# Nanobody mutants against streptogramin A acetyltransferase

The target was streptogramin A acetyltransferase from Bacteroidota.

Target sequence: MKLLIREFYRNMKMFFYRAYYRLDNVDKTFYMGGKSLISRDLVAEEYVYIGPNCTIYAGVKIGKYTMFAPEVKVIGDDHNYDQPGLPIIFSGRPEQKETIIGRDVWVGYGAIVTKGITIGDGAIIAANSVVTKDVEPYSIVGGVPAKFIKFRFNAEEIKIHQEMLNKNHRELNLGTKNLTK

Starting nanobody, numbered sequentially: QVQLVESGGGSVQAGGSLRLSCAASGNTSSIKAMGWFRQAPGKEREGVAALNPETGLTYYADSVKGRFTVSLDNAKNTVYLQMNSLKPEDTALYYCAARTGGALGRPLDPEYWDYWGQGTQVTVSA

A model of the two together, with the target as the first chain:
């Protein structure tokens, strides 16, 4: 009874948030823990969670199961800076790439991800890190600028995890754990 | 300090198969990934396939998925590219490459690769 009422309130909250933020390209299971600045073109697959006070600029795609802690920023609208004789304000902007964040990525509290990079499946971004380059799948990275720390899993474990990621979420045998915590 | 020697190139009819080999020598313990790139006349070098032996993950360009397979023989420090169902657009000079740097970066981006072979020509006739 109390779990059904809580689920109802969570579903209603997200109906309001999707309408308010104009989020037409997110899965019905997408969840926001609170208010954030989110571009309306966000693409989010199933069971993506965004903590409160995040900032997500245009051109971002997020794979299933990915979690953002609070105060995560996916930003950057940079100018060219490598043209001698031209100040930055007059140097224009490079062609903008999409920002792709993979499946089952954990982006730690307050991390900054610059636009136009790819964060591979299963990666972990440590709290307060600044990620300026692509992140290989299953890497744990951290720091300012972020650097490789270690892989999350060994090769055998990655094989198991990748097989799980390739399944539909309804096929997962996760027991009775709360999937949206 | 890593040397890469490709072999196995040649001419084949469309629909055929080739297997490329690349033997690594020198400071091979420093190698973090091996892969294959190609360059057709008038085009930029592009990534074809790569393998990270620490993670066991493989990476493929969309244009070759399902047709090409990258593999590694750790005992021989040799990476292979099995190319099946070849098409005329696969015609290119194929390069073996090795990466010794950290994990940040795109696996099929040539910028992130440190050592290169001389290339082996693959020609696919209609």
């Amino acid at each position: 009874m109390k779990l059904l009422i809580r689920e109802f309130y969570r579903n209603m909250k997200m109906f309001f948030y999707r309408a308010y933020y104009r989020l037409d390209n997110v899965d019905k299971t997408f969840y926001m823990g609170g208010k954030s600045l989110i571009s309306r073109d966000l693409v989010a697959e199933e069971y993506v969670y965004i903590g409160p006070n995040c900032t997500i600029y245009a051109g971002v795609k997020i794979g299933k199961y990915t979690m953002f802690a609070p105060e995560v920023k996916v930003i950057g609208d940079d100018h060219n800076y490598d043209q001698p004789g031209l100040p930055i304000i007059f140097s224009g902007r490079p062609e903008q790439k999409e920002t792709i964040i993979g499946r089952d990525v954990w982006v730690g509290y307050g991390a900054i991800v610059t636009k136009g990079i790819t964060i591979g499946d299963g990666a972990i971004i440590a709290a307060n890190s600044v990620v300026t380059k692509d992140v290989e799948p299953y890497s744990i990275v951290g720091g300012v600028p972020a650097k490789f720390i270690k892989f999350r899993f060994n090769a055998e474990e990655i094989k198991i995890h990748q097989e799980m990621l390739n399944k539909n979420h309804r096929e997962l045998n996760l027991g009775t754990k709360n999937l949206t915590k | 300090q890593v040397q890469l020697v490709e072999s196995g190139g040649g001419s084949v009819q469309a629909g055929g198969s080739l297997r490329l080999s690349c033997a690594a020598s020198g400071n091979t313990s420093s190698i973090k990934a091996m892969g294959w790139f190609r360059q057709a006349p008038g085009k930029e070098r592009e990534g074809v396939a790569a393998l990270n032996p620490e993670t066991g993950l493989t990476y493929y360009a969309d244009s070759v998925k399902g047709r090409f397979t990258v593999s590694l023989d750790n005992a021989k420090n040799t990476v292979y590219l099995q190319m099946n169902s070849l098409k005329p657009e696969d015609t290119a000079l194929y390069y073996c490459a090795a990466r010794t740097g950290g994990a940040l970066g795109r696996p099929l981006d040539p910028e992130y690769w440190d050592y290169w072979g001389q290339g082996t020509q693959v020609t696919v006739s209609a």

All structures and binding changes described here were computed, not measured.

## The CDR2 and CDR3 contact loops

The first mutant was L57I/R99W/R106K. Binder L57 lay against target P137 and I158, while binder R99 and R106 formed salt bridges with target E136 and D134, respectively. It scored below the starting design, which remained the reference. No reliable pose emerged. Tryptophan cannot form a salt bridge, a possible cost, although the edits were not separated.

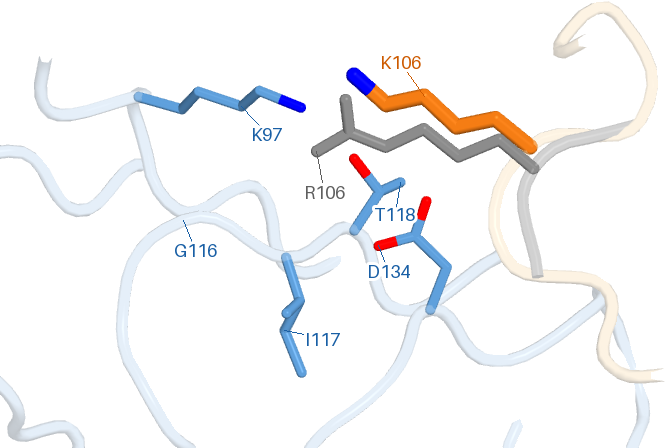
R106K overlaid on the reference pose near target K97 and D134, with the old side chain gray, the new one orange and target residues blue. These views use one predicted model apiece and draw its polar contacts as dashes; the text follows the consensus of the predictions, so the two can differ.

A103G/L104V shortened two CDR3 side chains. Binder A103 had touched target E136, F148 and F151, and binder L104 had touched target V135, V141 and K147. Computed binding went up, and this mutant became the reference. The new glycine's backbone hydrogen-bonded to target E136 and S139, and the valine sat against target K133, V141 and K147. Binder N52 gained contact with target F151 and binder Y112 with target E136, while the R99 salt bridge and some CDR2 packing disappeared. Smaller side chains may have let the loop approach closely enough for backbone pairing.

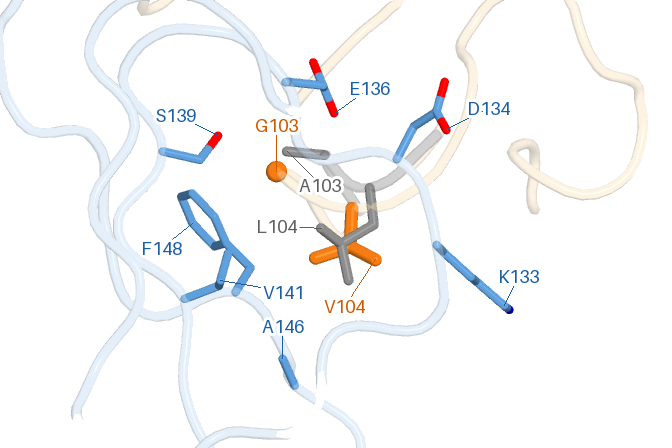
A103G/L104V with target K133, E136, S139 and V141.

In CDR2, N52D/L57H replaced the residues resting on target F151 and P137, respectively. The predicted effect was strongly negative, and the complex could not be modelled with confidence. A carboxylate and a polar ring probably suited these nonpolar surfaces poorly.

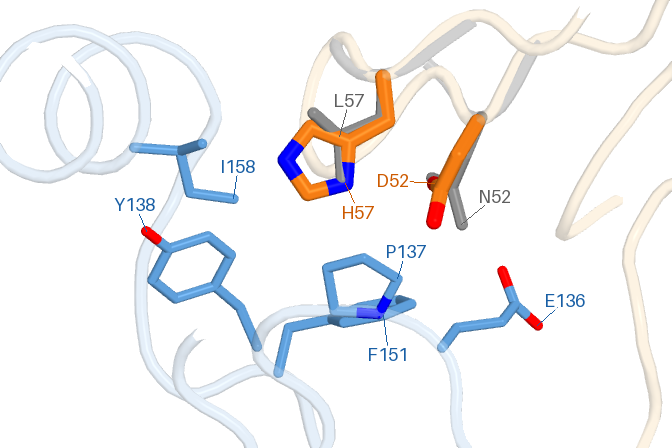
N52D/L57H overlaid on the reference pose near target P137, F151 and I158.

G56D/P107Y altered a CDR2 glycine that grazed target A155 and a CDR3 proline lying against target E136. Computed binding fell sharply, with no dependable pose. The proline may have held CDR3 in shape, but its role was not isolated.

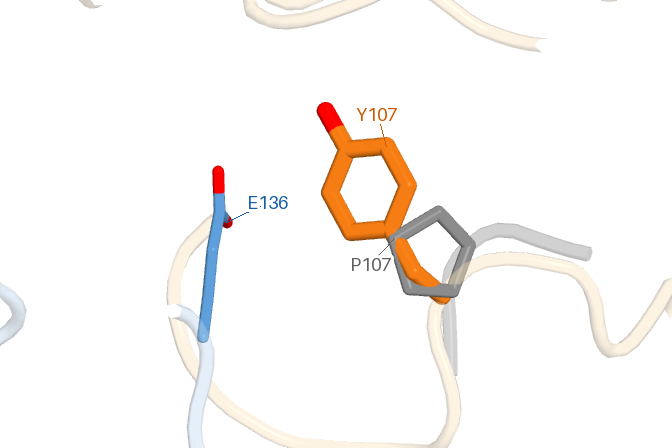
P107Y beside target E136.

## The CDR3 backbone and its neighbours

V104I/G105L enlarged adjacent binder residues. The valine contacted target K133, V141 and K147, and the glycine made a backbone hydrogen bond with target D134. This mutant scored far below the reference and had no well-defined placement. Added bulk could have crowded a segment running close to the target's main chain.

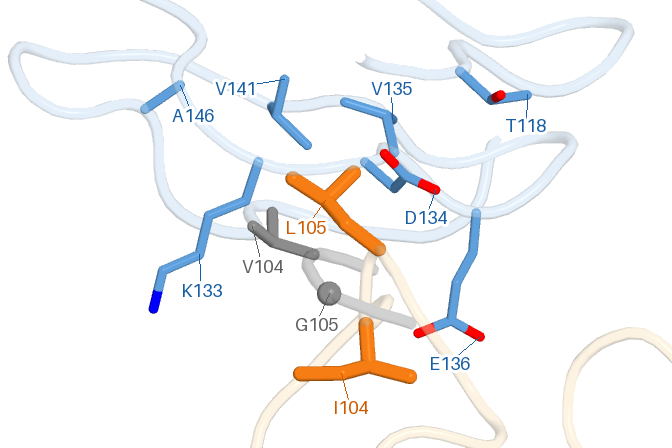
V104I/G105L overlaid on the reference pose near target K133, D134 and V141.

G103R/G105Y replaced the two binder glycines whose backbones paired with target E136 and D134. The change was predicted to be damaging, and the binding geometry was unresolved. Large side chains may have obstructed that pairing or disfavored a loop conformation that comes easily to glycine.

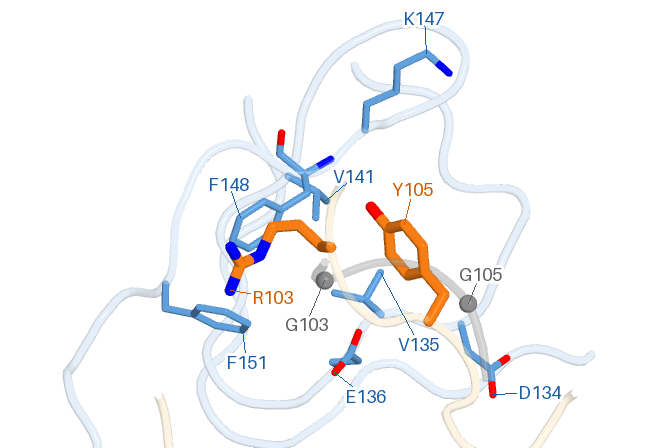
G103R/G105Y overlaid on the reference pose near target D134, E136 and F148.

Y59S/Y112S removed two binder rings. Y59 only brushed target E136 and P137, whereas Y112 lay against target E136 and hydrogen-bonded to it. Computed binding went down steeply, leaving no trustworthy pose. Serine was probably too short to replace the contacts that this reference made around target E136.

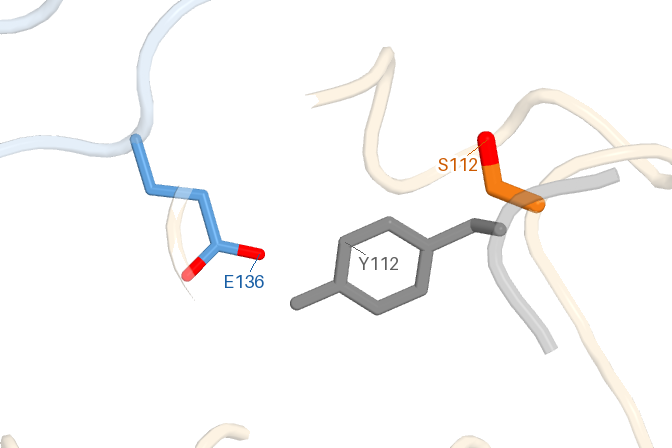
Y112S beside target E136.

T55Y/G56M/V104K spanned both loops. Binder T55 touched target F151 and I158, binder G56 lay just within reach of target A155, and binder V104 contacted target K133, V141 and K147. The mutant was predicted to be highly damaging and could not be placed reliably. A lysine between two target lysines might have been repelled, and the larger CDR2 residues might have clashed.

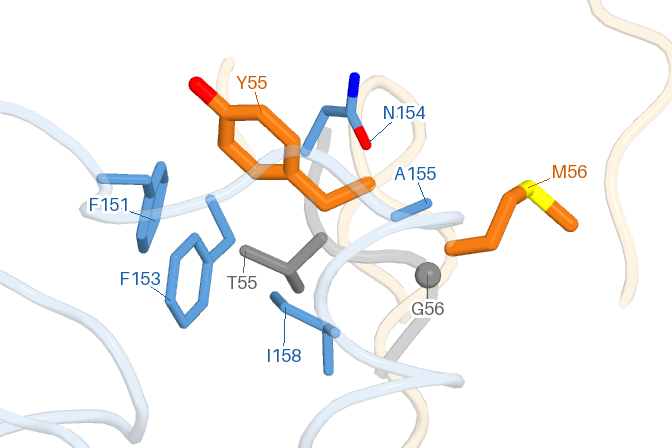
T55Y/G56M overlaid on the reference pose near target F151, A155 and I158.

Y59H/G103L changed the binder tyrosine skimming target E136 and P137 and the glycine hydrogen-bonded to target E136 and S139. It scored well below the reference, without a credible pose. As with arginine, position 103 may have lacked room for leucine, though the histidine could also have contributed.

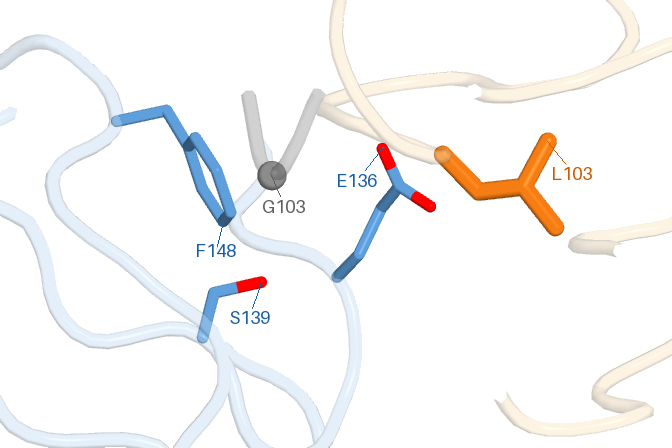
G103L overlaid on the reference pose near target E136, S139 and F148.

## The rim around target A155, F148 and F151

In P53I/G56E/T100L, binder P53 and T100 had no persistent target contact, and G56 only grazed target A155. The predicted effect was positive, and all three edits entered the reference. The glutamate now rested on target A155, although binder E54 lost a backbone hydrogen bond to that residue. I53 and L100 still made no lasting contact. Better packing at position 56 or an indirect effect on loop shape could have accounted for the gain.

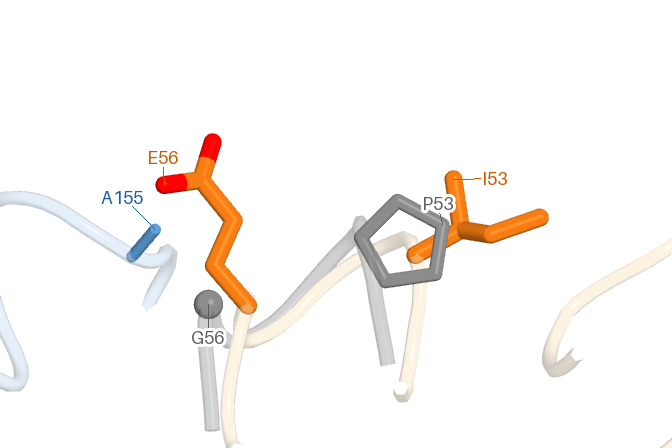
P53I/G56E with target A155.

E56L/G102V exchanged that glutamate on target A155 and a CDR3 glycine lightly touching target E136 and F148. The pair was predicted to be tolerated, scoring about level with the reference, which was retained. Leucine kept the contact with target A155, and valine reached target F148 and F151. However, binder G103 lost its hydrogen bond to target S139, and binder V104 lost contact with target F148. Gains and losses may have cancelled.

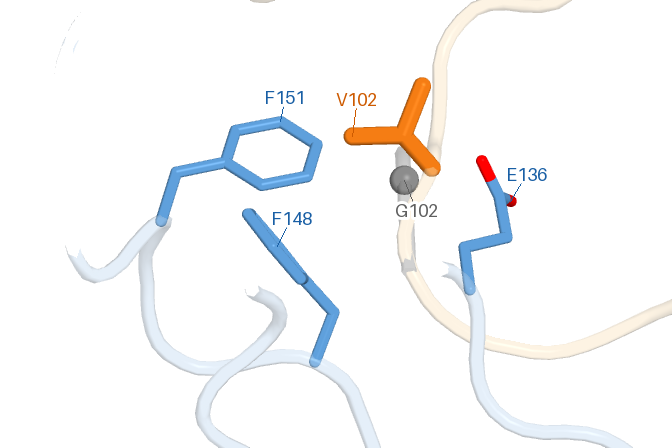
G102V with target E136, F148 and F151.

G102S/G103N made two binder glycines polar: one at the edge of target E136 and F148, the other hydrogen-bonded to target E136 and S139. Computed binding dropped substantially. Serine touched target F148, but asparagine lost the backbone hydrogen bonds and barely reached the target. Binder R99 regained its salt bridge to target E136 as binder Y112 let go of that residue. Loss of the pairing at position 103 was the likeliest cause.

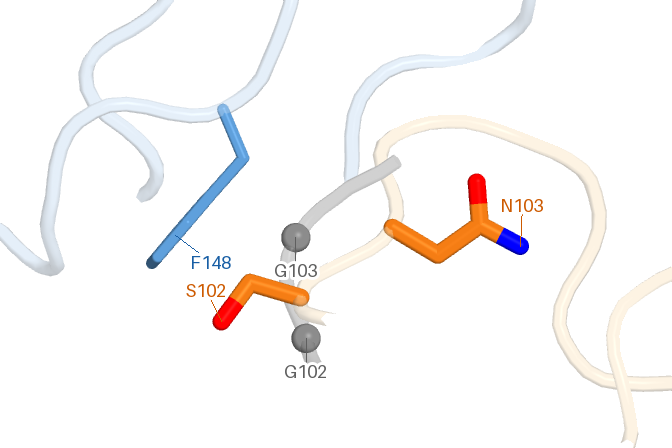
G102S/G103N near target F148, with the reference overlaid on the new pose.

G101R/G102V replaced binder G101, which had no steady contact, and G102, with its slight contacts to target E136 and F148. This mutant scored far above the reference and replaced it. Valine lay against target F151, while the arginine had no stable partner. Binder R99 again displaced Y112 as a partner of target E136, and binder G103 lost its bond to target S139 but kept its pairing with target E136. Nonpolar packing and a less flexible loop may have helped. Because G102V had brought no net gain alongside E56L, the valine alone could not be credited.

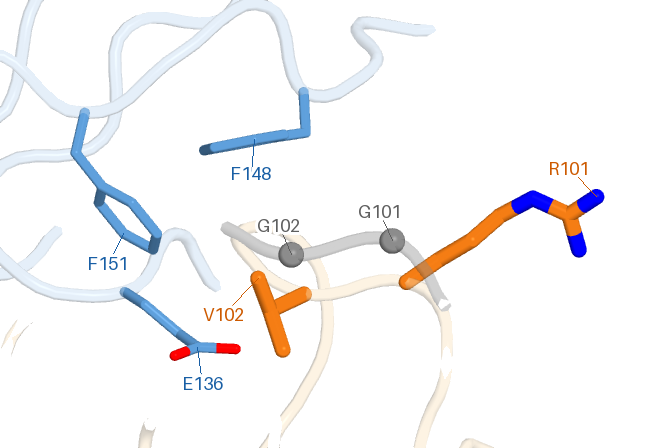
G101R/G102V with target E136, F148 and F151.

## The target segment from K133 to P137

L57H/G105K changed the binder leucine covering target P137 and I158 and the glycine paired with target D134. The predicted effect was markedly negative, and no convincing pose was found. Reduced nonpolar packing at position 57 and crowding at position 105 were both plausible causes.

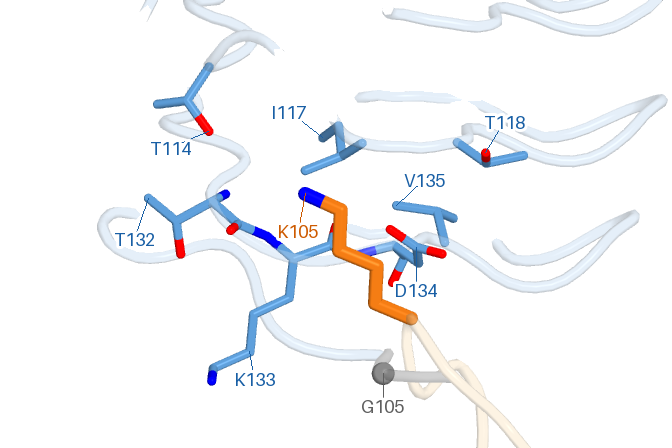
G105K overlaid on the reference pose near target K133, D134 and V135.

Y59A/Y112L again removed both binder tyrosines. Y59 now hydrogen-bonded to target E136 and touched target P137, while Y112 merely brushed target K133. Computed binding was essentially unchanged, and the reference was kept. Neither replacement held a steady contact. The contrast with the serine pair might reflect the different replacements, or the fact that binder R99 now engaged target E136 in place of Y112.

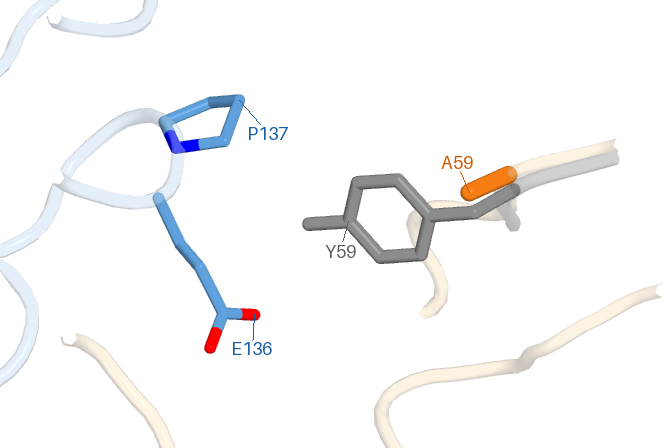
Y59A with target E136 and P137.

N52H/P107L edited the binder asparagine on target F151 and the proline on target E136. The combination was predicted to be severely damaging. Histidine turned to target E136 and formed a hydrogen bond, but leucine scarcely touched that residue. Binder L57 also lost contact with target P137, and binder V104 with target F148. The new bond apparently could not offset looser packing across both loops.

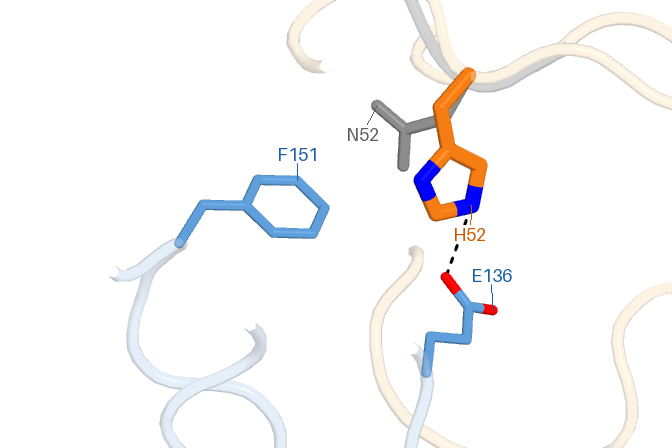
N52H with target E136 and F151.

E54D/G105Y shortened a binder side chain on target F151 and enlarged the glycine bonded to target D134. Computed binding went down considerably. Both contacts survived, the tyrosine reached target E136, and binder V102 gained target F148, while binder P107 lost target E136. The tyrosine may have displaced the proline, but the contacts did not explain so large a drop.

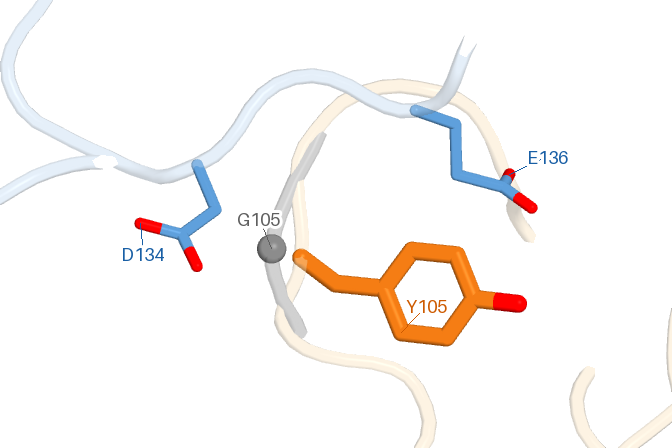
G105Y with target D134 and E136.

V102L/Y112F altered the binder valine on target F151 and the tyrosine grazing target K133. The mutant scored far below the reference. Leucine contacted both target F148 and F151, and phenylalanine lay against target K133, but binder V104 lost target F148 and binder P107 lost target E136. The longer leucine may have shifted CDR3, costing more than its extra contact supplied.

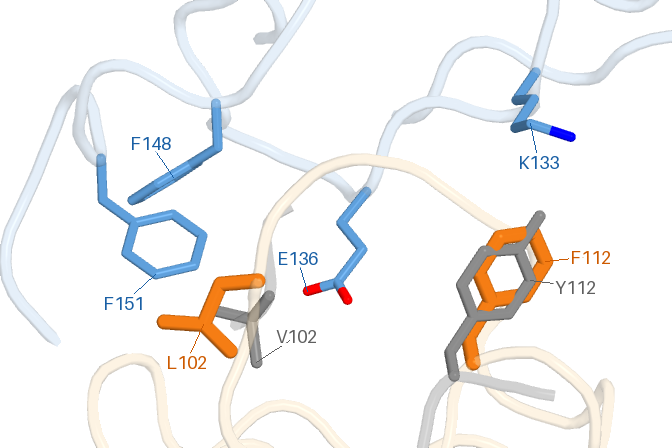
V102L/Y112F with target K133, E136, F148 and F151.

## The resulting interface

The best design carried P53I/G56E/T100L/G101R/G102V/A103G/L104V. It scored far above the starting nanobody and had a confidently predicted interface.

Final sequence: QVQLVESGGGSVQAGGSLRLSCAASGNTSSIKAMGWFRQAPGKEREGVAALNIETELTYYADSVKGRFTVSLDNAKNTVYLQMNSLKPEDTALYYCAARLRVGVGRPLDPEYWDYWGQGTQVTVSA

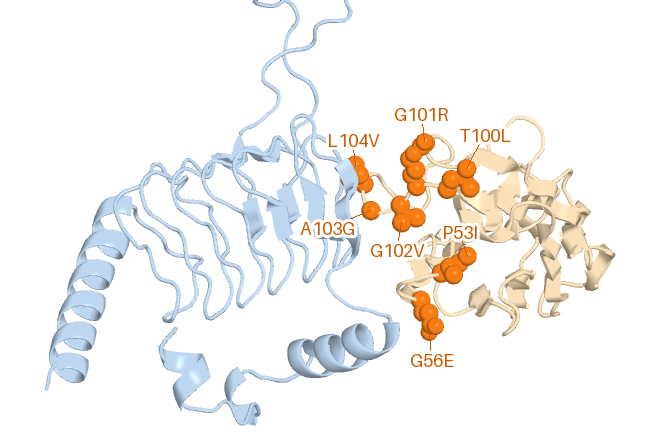
The final complex, with the target pale blue, the binder pale orange and side chains differing from the start as orange spheres.

The predictions favored a compact CDR3 whose backbone paired with target E136 and D134 through glycines at binder positions 103 and 105. Around these, they favored valine at 102 against target F151, valine at 104 against target K133, K147 and F148, and proline at 107 against target E136. Binder R99 supplied a salt bridge to target E136, and binder R106 lay against target D134, albeit near the like charge of target K97.

In CDR2, the preferred arrangement placed N52, E54 and T55 on target F151 and a nonpolar L57 on target P137 and I158. Binder E56 touched target A155 and formed a salt bridge with target K159, although leucine there was tolerated alongside G102V. The tyrosines at binder positions 59 and 112 appeared dispensable once the final interface had formed.

The predictions argued against enlarging binder residues 103 to 105, replacing P107 or N52, or putting histidine at 57, especially where a new contact came at the expense of existing packing. Because every mutant combined edits, these preferences for individual positions remain inferences.